Minibinder design against a metagenomic peptidase

The target was a peptidase from metagenomic sequence, possibly one domain of a larger protein. The site combined a helical stretch with neighbouring strands and loops.

Target sequence: MINPTGGNVRRDAHGLGYFGSPREKMENGRIKRYRHRGRDYVCIPGQEVYIPFTAIPIRRKNPCEGYHGVIFRGRGIVGTLFYVQIEDSIINTELKEGDVIGIAEDISKKYEGVIPHVHYQIDKIDPELLISIYRMLRGRI

Starting binder, 66 residues: QNKPFSKRQKVLITELLKLIPKLAPSEQAARDKAEMIAMGLNDNQARWVLKRFDKVLAEYKKEQAQ

Here is the predicted structure of the unmutated complex.
């Protein structure tokens, strides 16, 4: 699987872009703490965003009002990209790793101090896929 | 709102990192990939994978010892 933007992992006033990094938000005047559910890759708003692995976009999944995202499935993996504008025509069409899935949005316009980025997460992975990869790599040592 | 990696997911990350010279150009890149893989599994799945890794490793060691 590949980096969907080619950018570095996000680092700004609101935290690191790595999975499990601490996050805070204000909700009804109170601080709520949570952990990041994926990885944030720095982007240039309007850039092409590439599908990280060969998969089929199966439906839209929007992270918040005004911003878009997509769930894709293939090769025993389910993944999600947020802050990516997609065309309806790609839904149910197989994309190969590195194909364009959409166009990066600008989430920095919604949250002060946040740099533009695309959020990428793995929702599910088939355990049998990992066994096959592990066997292949250990057999070639 | 989510918790960090479970104990089994952390062990899985450690096992995947033993493959790093073959999977990524740097330690950071390999850790990033191992964490991305681990987040796709729940604790029970990580346990099952680790048991199967042990079986694969045992088969490999048996072949080398002949």
């Amino acid at each position: 699987m590949i980096n969907p933007t080619g950018g570095n992992v996000r680092r700004d006033a609101h935290g690191l872009g790595y999975f499990g990094s601490p996050r805070e938000k204000m909700e009804n005047g109170r601080i709520k703490r949570y952990r990041h559910r994926g990885r944030d890759y720095v982007c240039i708003p309007g850039q092409e965003v590439y599908i990280p692995f060969t998969a089929i976009p199966i439906r839209r999944k929007n992270p918040c009002e005004g911003y878009h995202g997509v769930i894709f499935r293939g090769r025993g993996i389910v993944g999600t990209l947020f802050y990516v504008q997609i065309e309806d025509s790609i839904i149910n069409t197989e994309l190969k790793e590195g194909d364009v899935i959409g166009i990066a949005e600008d989430i920095s316009k919604k949250y002060e101090g946040v740099i533009p980025h695309v959020h990428y997460q793995i929702d599910k992975i088939d355990p049998e896929l990992l066994i096959s990869i592990y066997r292949m790599l250990r057999g070639r040592i | 709102q989510n918790k960090p990696f479970s104990k089994r997911q952390k062990v899985l990350i450690t096992e995947l990192l033993k493959l790093i010279p073959k999977l990524a150009p740097s330690e950071q890149a390999a850790r990033d990939k191992a964490e991305m893989i681990a987040m796709g599994l729940n604790d029970n799945q990580a346990r099952w994978v680790l048991k199967r890794f042990d079986k694969v490793l045992a088969e490999y060691k048996k072949e080398q010892a002949q």

The target's helical stretch presented hydrophobic side chains, including Leu130, Ile131, Tyr134 and Leu137, alongside charged Glu128 and Arg135. Its strands contributed Arg39, Tyr41 and Tyr120 to Ile125, with Met1 and Phe19 in nearby loops. The starting binder, the first lead, had three helices and met the site mainly through its second and third. All structures and binding effects described here came from computation, with nothing measured.

Mutant 1. F53L scored far below the starting design. Phe53, in the binder's third helix, had rested against target Ile131 and Tyr134, and with leucine the complex could not be modelled reliably. Leucine is also hydrophobic, but it probably covered this patch less well than the broad aromatic ring.

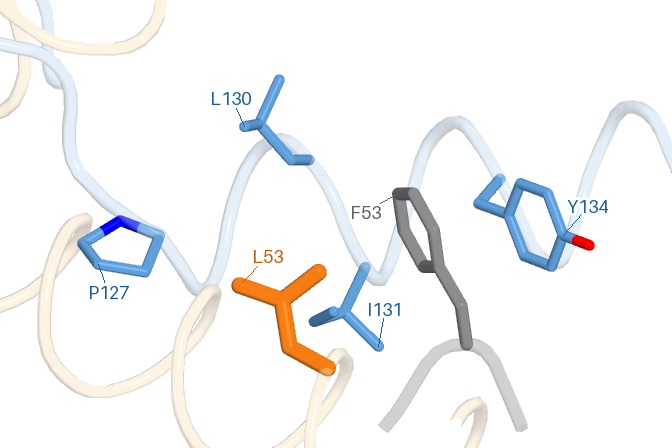
F53L overlaid on the earlier pose near target Leu130, Ile131 and Tyr134, with the old side chain gray, the new one orange and target residues blue. Here and below, any dashes link polar atoms that lie close in one sampled model; the text goes by what most predictions agree on, which may be fewer bonds.

Mutant 2. L12P with M36F scored below the current lead. Binder Leu12, in the first helix, had no consistent target contact, while Met36, in the second, lay against target Tyr120. The mutant's placement was uncertain. Proline lacks the backbone NH needed for helical hydrogen bonding, making it a plausible culprit, although this pair did not separate the swaps.

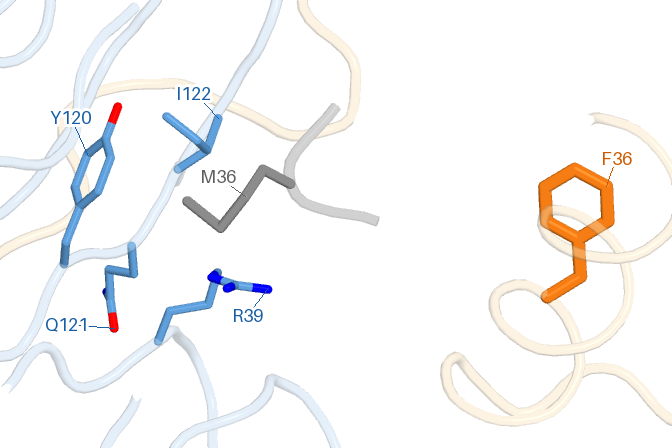
M36F overlaid on the earlier pose beside target Arg39, Tyr120 and Ile122.

Mutant 3. Q1D with D32Q scored far above the current lead and replaced it. The binder's terminal Gln1 had grazed target Arg35 and Arg37, whereas Asp1 made no lasting contact. In the second helix, neutral Gln32 still touched target Arg39 but gave up the aspartate's salt bridge.

The binder also shifted on the site. Its Phe5 met target Pro127, and its Arg8 formed a salt bridge with Glu128, though close to the like-charged Arg135. Binder Leu41 left target Ile125 and Pro127, and Gln45 largely withdrew from Pro127. The new placement may have explained the gain, but neither swap could be credited individually.

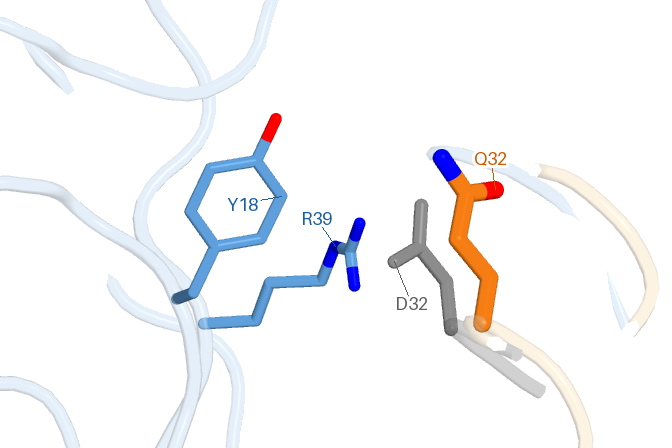
D32Q beside target Tyr18 and Arg39.

Mutant 4. E15D with L23V scored far below the current lead. In the binder's first helix, Glu15 had leaned on target Tyr134 and Leu23 on Leu137. No dependable binding arrangement emerged after the swaps. Both shortened the side chain and introduced residues less suited to helices, so lost reach or a less stable helix could have contributed.

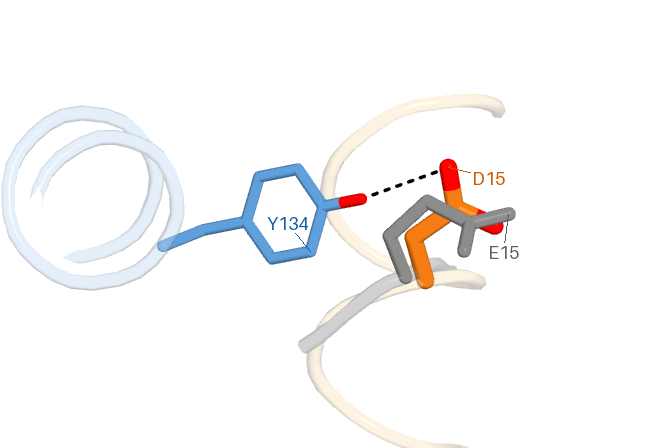
E15D beside target Tyr134.

Mutant 5. Q32D with Q64K scored above the current lead and was carried forward. Restoring binder Asp32 recovered the salt bridge to target Arg39, and binder Met39 gained a backbone hydrogen bond to target Arg37. Position 64, late in the third helix, made no regular target contact as either residue. The restored charge pair was the likelier contributor, though it was not isolated. This also suggested that mutant 3 had not owed its gain to removing that bridge.

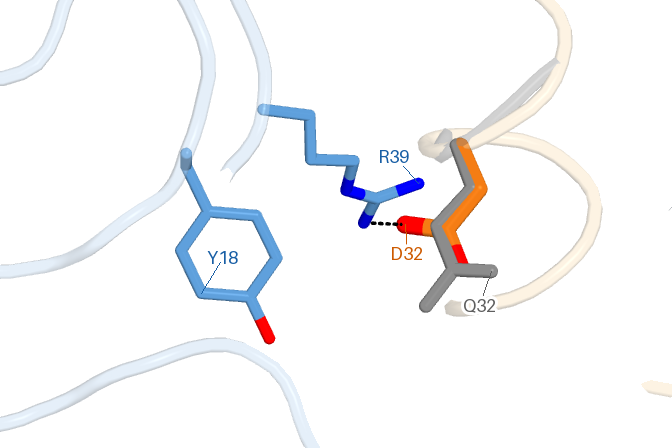
Q32D beside target Tyr18 and Arg39.

Mutant 6. With A38G and Q45M, the design scored far below the current lead. Binder Ala38, in the second helix, had only brushed target Phe19, and Gln45, in the third, had only brushed Pro127. The mutant had no well-defined position on the target. Such light contacts explained little, though glycine's flexibility may have loosened the second helix.

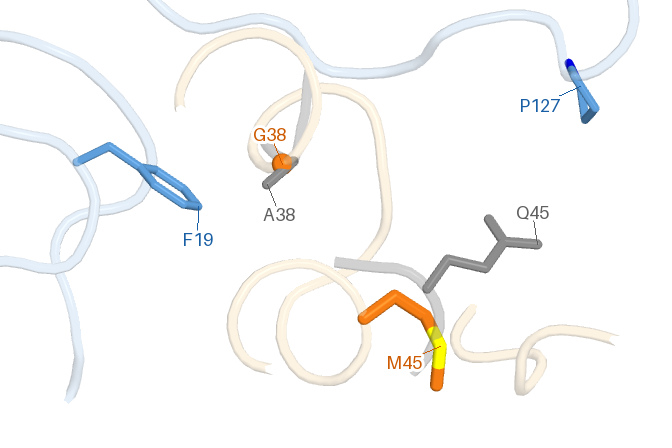
A38G and Q45M near target Phe19 and Pro127.

Mutant 7. M36F alone scored above the current lead and took its place. Binder Met36 had contacted target Tyr120 and Ile122; phenylalanine kept both and added Met1 and Arg39. A broad, rigid ring appeared to fit this surface better than a flexible methionine. Although the background had changed since mutant 2, the result pointed to L12P as the trouble there.

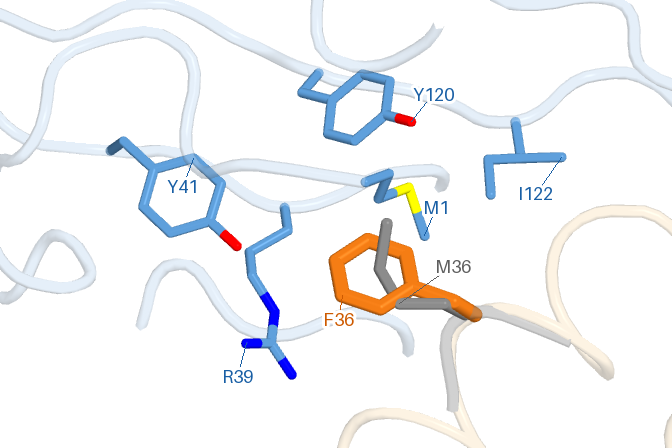
M36F among target Met1, Arg39, Tyr41, Tyr120 and Ile122.

Mutant 8. I13L scored far below the current lead. Both residues, in the binder's first helix, touched target Leu130, so the contacts did not explain the drop. The two are isomers, and moving the branch one carbon outward may have disturbed the fit against the target or within the binder.

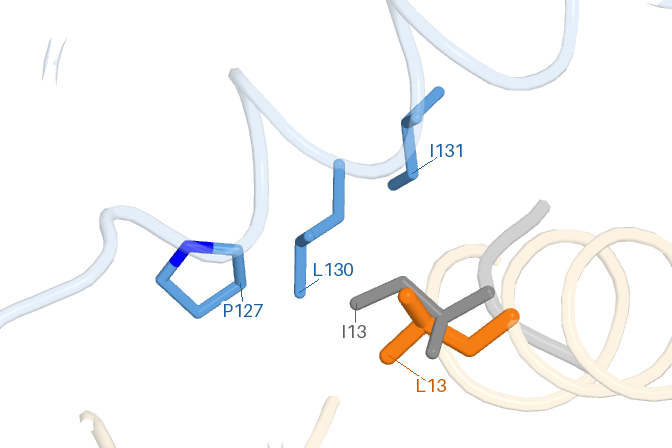
I13L near target Pro127, Leu130 and Ile131.

Mutant 9. The pair P4K and F36M scored far below the current lead. Neither residue at position 4, in the binder's opening loop, held a target contact. Binder Met36 kept target Arg39, Tyr120 and Ile122 but lost Met1. Undoing the gain of mutant 7 probably accounted for part of the decline, and losing proline's backbone restraint may have added to it.

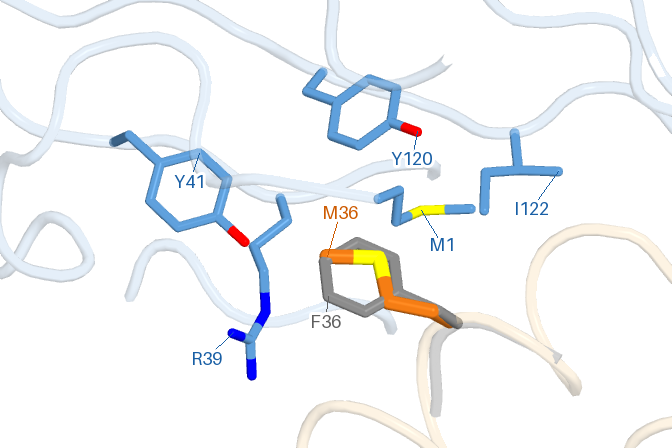
F36M among target Met1, Arg39, Tyr120 and Ile122.

Mutant 10. M39W with G40W scored far below the current lead. In the binder's second helix, Met39 had nestled against target Phe19, Gly38, Gln121 and Ile122, while Gly40 made a backbone-to-backbone hydrogen bond with Ile125. The double tryptophan mutant could not be placed with confidence. That hydrogen bond required the main chains to approach closely, probably leaving too little room for one or both bulky rings.

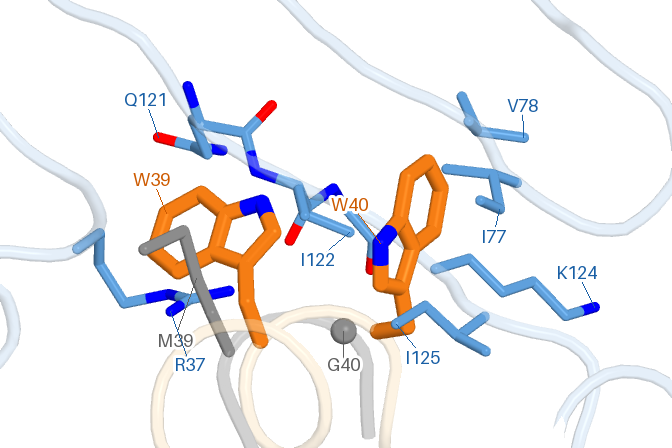
M39W and G40W overlaid on the earlier pose along target Gln121 to Ile125.

Mutant 11. Together, L12I and L16F scored below the current lead. Both lay in the binder's first helix. Ile12 retained the leucine's contacts with target Ile131 and Tyr134, and Phe16 retained Leu130 and Tyr134 while adding Ile133. The extra contact brought no net benefit, perhaps because the larger ring or the altered branching fitted less comfortably.

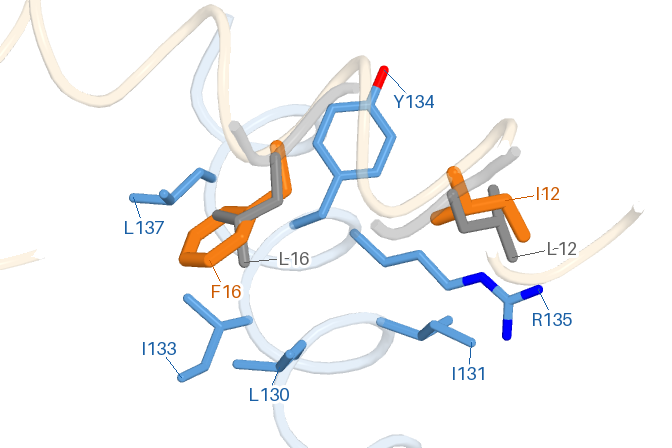
L12I and L16F against target Leu130, Ile131, Ile133 and Tyr134.

Mutant 12. R8W with F36M scored far below the current lead. Binder Arg8, in the first helix, had paired with target Glu128 while lying near Arg135; tryptophan held no stable contact. Binder Met36 reached the same target residues as phenylalanine, including Met1, and binder Ile37 gained contact with target Ile125. The lost salt bridge and the lost ring were both plausible costs.

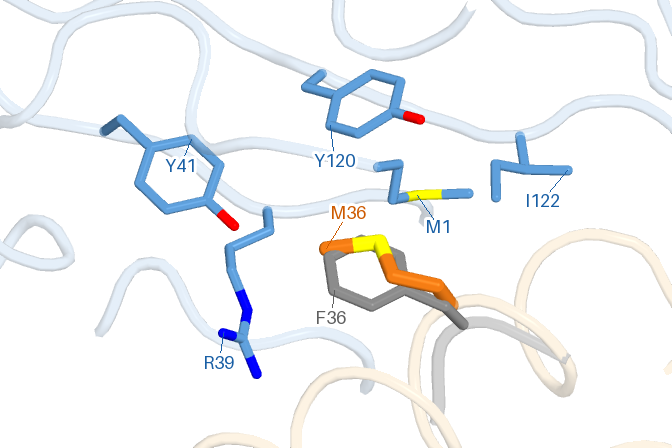
F36M beside target Met1, Arg39, Tyr120 and Ile122.

Mutant 13. R8S with F36M scored below the current lead. Binder Ser8 also gave up the bridge to target Glu128, while Met36 again kept the ring's partners. Relieving any repulsion from target Arg135 was evidently not enough to compensate. The drop was smaller than in mutant 12, which differed only at position 8, suggesting that a small polar residue suited this charged area better than tryptophan.

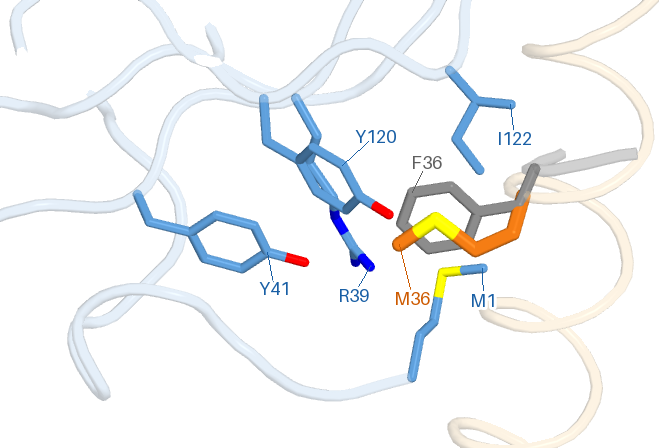
F36M near target Met1, Arg39, Tyr41, Tyr120 and Ile122.

Mutant 14. Combining E15Q and E35P gave a design that scored far below the current lead. Binder Gln15 preserved the contact with target Tyr134. In the second helix, Glu35 had lain against target Phe19 and formed a salt bridge with Arg39; proline lost the bridge and only skimmed Phe19. Binder Phe36 also lost target Ile122, while Leu23 gained Ile141 and Leu41 gained Ile125 and Leu130. Helix distortion by proline was a reasonable explanation, although E15Q could not be cleared.

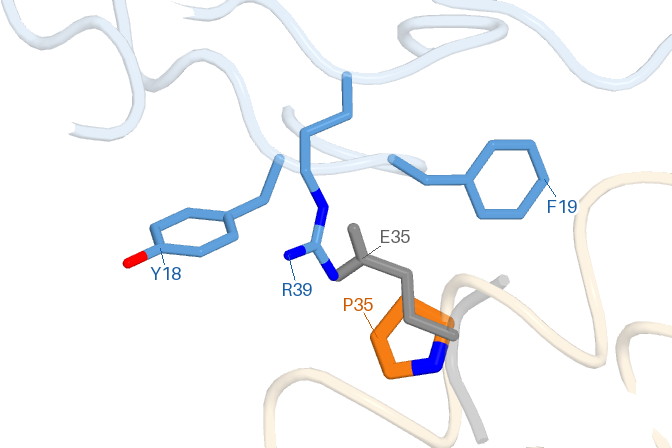
E35P near target Tyr18, Phe19 and Arg39.

Mutant 15. E35D with F36Y scored about level with the current lead, which was retained. The shorter binder Asp35 lost the bridge to target Arg39 and most of its contact with Phe19. Binder Tyr36 kept target Met1, Tyr120 and Ile122, lost Arg39 and added a hydrogen bond to Tyr41. Gains and losses may have cancelled, or both swaps may have been nearly neutral. Either way, the lost bridge alone seemed unlikely to explain mutant 14.

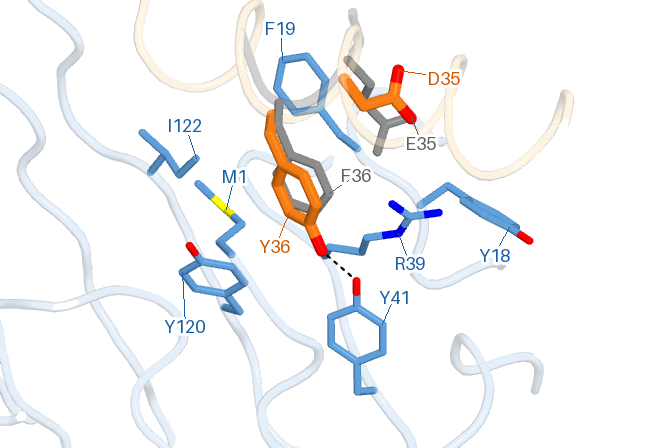
E35D and F36Y among target Phe19, Arg39, Tyr41, Tyr120 and Ile122.

Mutant 16. L16P with L19H scored far below the current lead. In the binder's first helix, Leu16 had covered target Leu130 and Tyr134, and Leu19 had covered Tyr134 and Leu137. The model no longer settled on a reliable complex. Proline probably disrupted the helix, and histidine offered a more polar face to a hydrophobic patch.

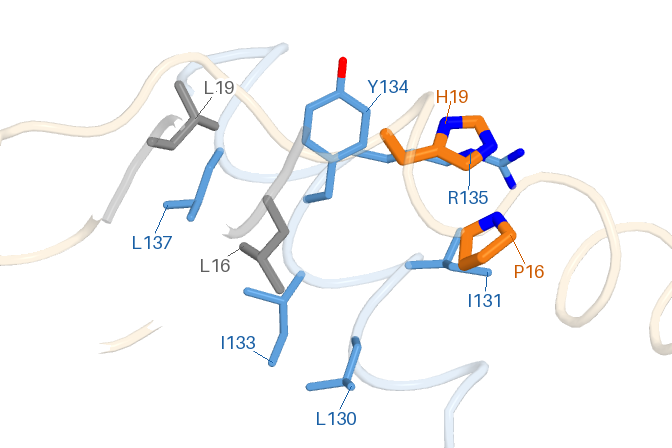
L16P and L19H overlaid on the earlier pose against target Leu130, Tyr134 and Leu137.

Mutant 17. F36R with G40K scored far below the current lead. The swaps removed the binder's ring against target Met1, Arg39, Tyr120 and Ile122, and its glycine beside Ile125, leaving the placement unresolved. Binder Arg36 may have been repelled by target Arg39, while Lys40 may have crowded the backbone contact.

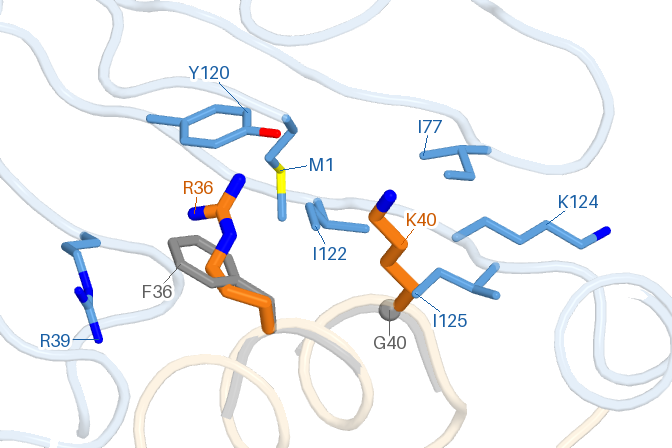
F36R and G40K overlaid on the earlier pose near target Arg39, Tyr120, Ile122 and Ile125.

The best design overall was mutant 7, which scored far above the start and had a confidently predicted interface. It carried Q1D, M36F and Q64K, with Asp32 restored.

Final binder: DNKPFSKRQKVLITELLKLIPKLAPSEQAARDKAEFIAMGLNDNQARWVLKRFDKVLAEYKKEKAQ

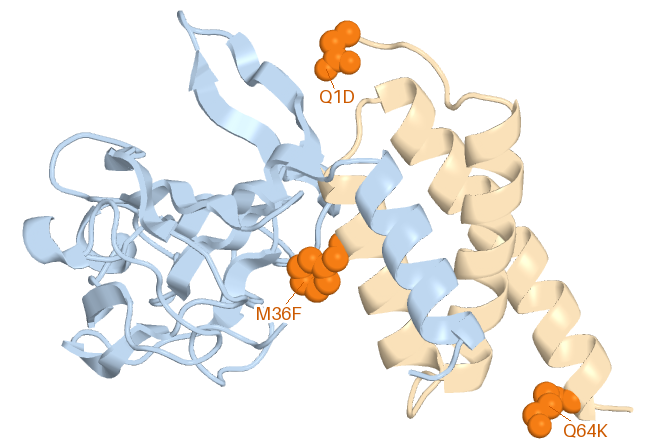
The final complex, with the target pale blue, the binder pale orange and side chains that differ from the start as orange spheres.

Against this target, the predictions favored a hydrophobic first-helix face: binder Leu12, Ile13, Leu16, Leu19 and Leu23, with Glu15 alongside, covering target Leu130, Ile131, Tyr134 and Leu137. Shape seemed to matter, since even leucine at position 13 fared far worse. Binder Phe5 and Ile37 added packing on target Pro127 and Leu130, respectively.

On the strand side, they favored an aromatic residue at binder position 36 against target Tyr120 and Ile122. Phenylalanine had the clearest support, and tyrosine appeared tolerable alongside Asp35. The preferred arrangement also kept binder Met39 against target Phe19 and Ile122, and Gly40 close enough to hydrogen-bond with the Ile125 backbone.

The favored charges were binder Arg8 facing target Glu128, and Asp32 and Glu35 facing target Arg39, though the Glu35 bridge may have been dispensable. Mostly on the evidence of paired swaps, the predictions argued against proline or added glycine within the helices, bulky residues at positions 39 and 40, positive charge near target Arg39, and shorter or more polar replacements for the leucines on the hydrophobic face.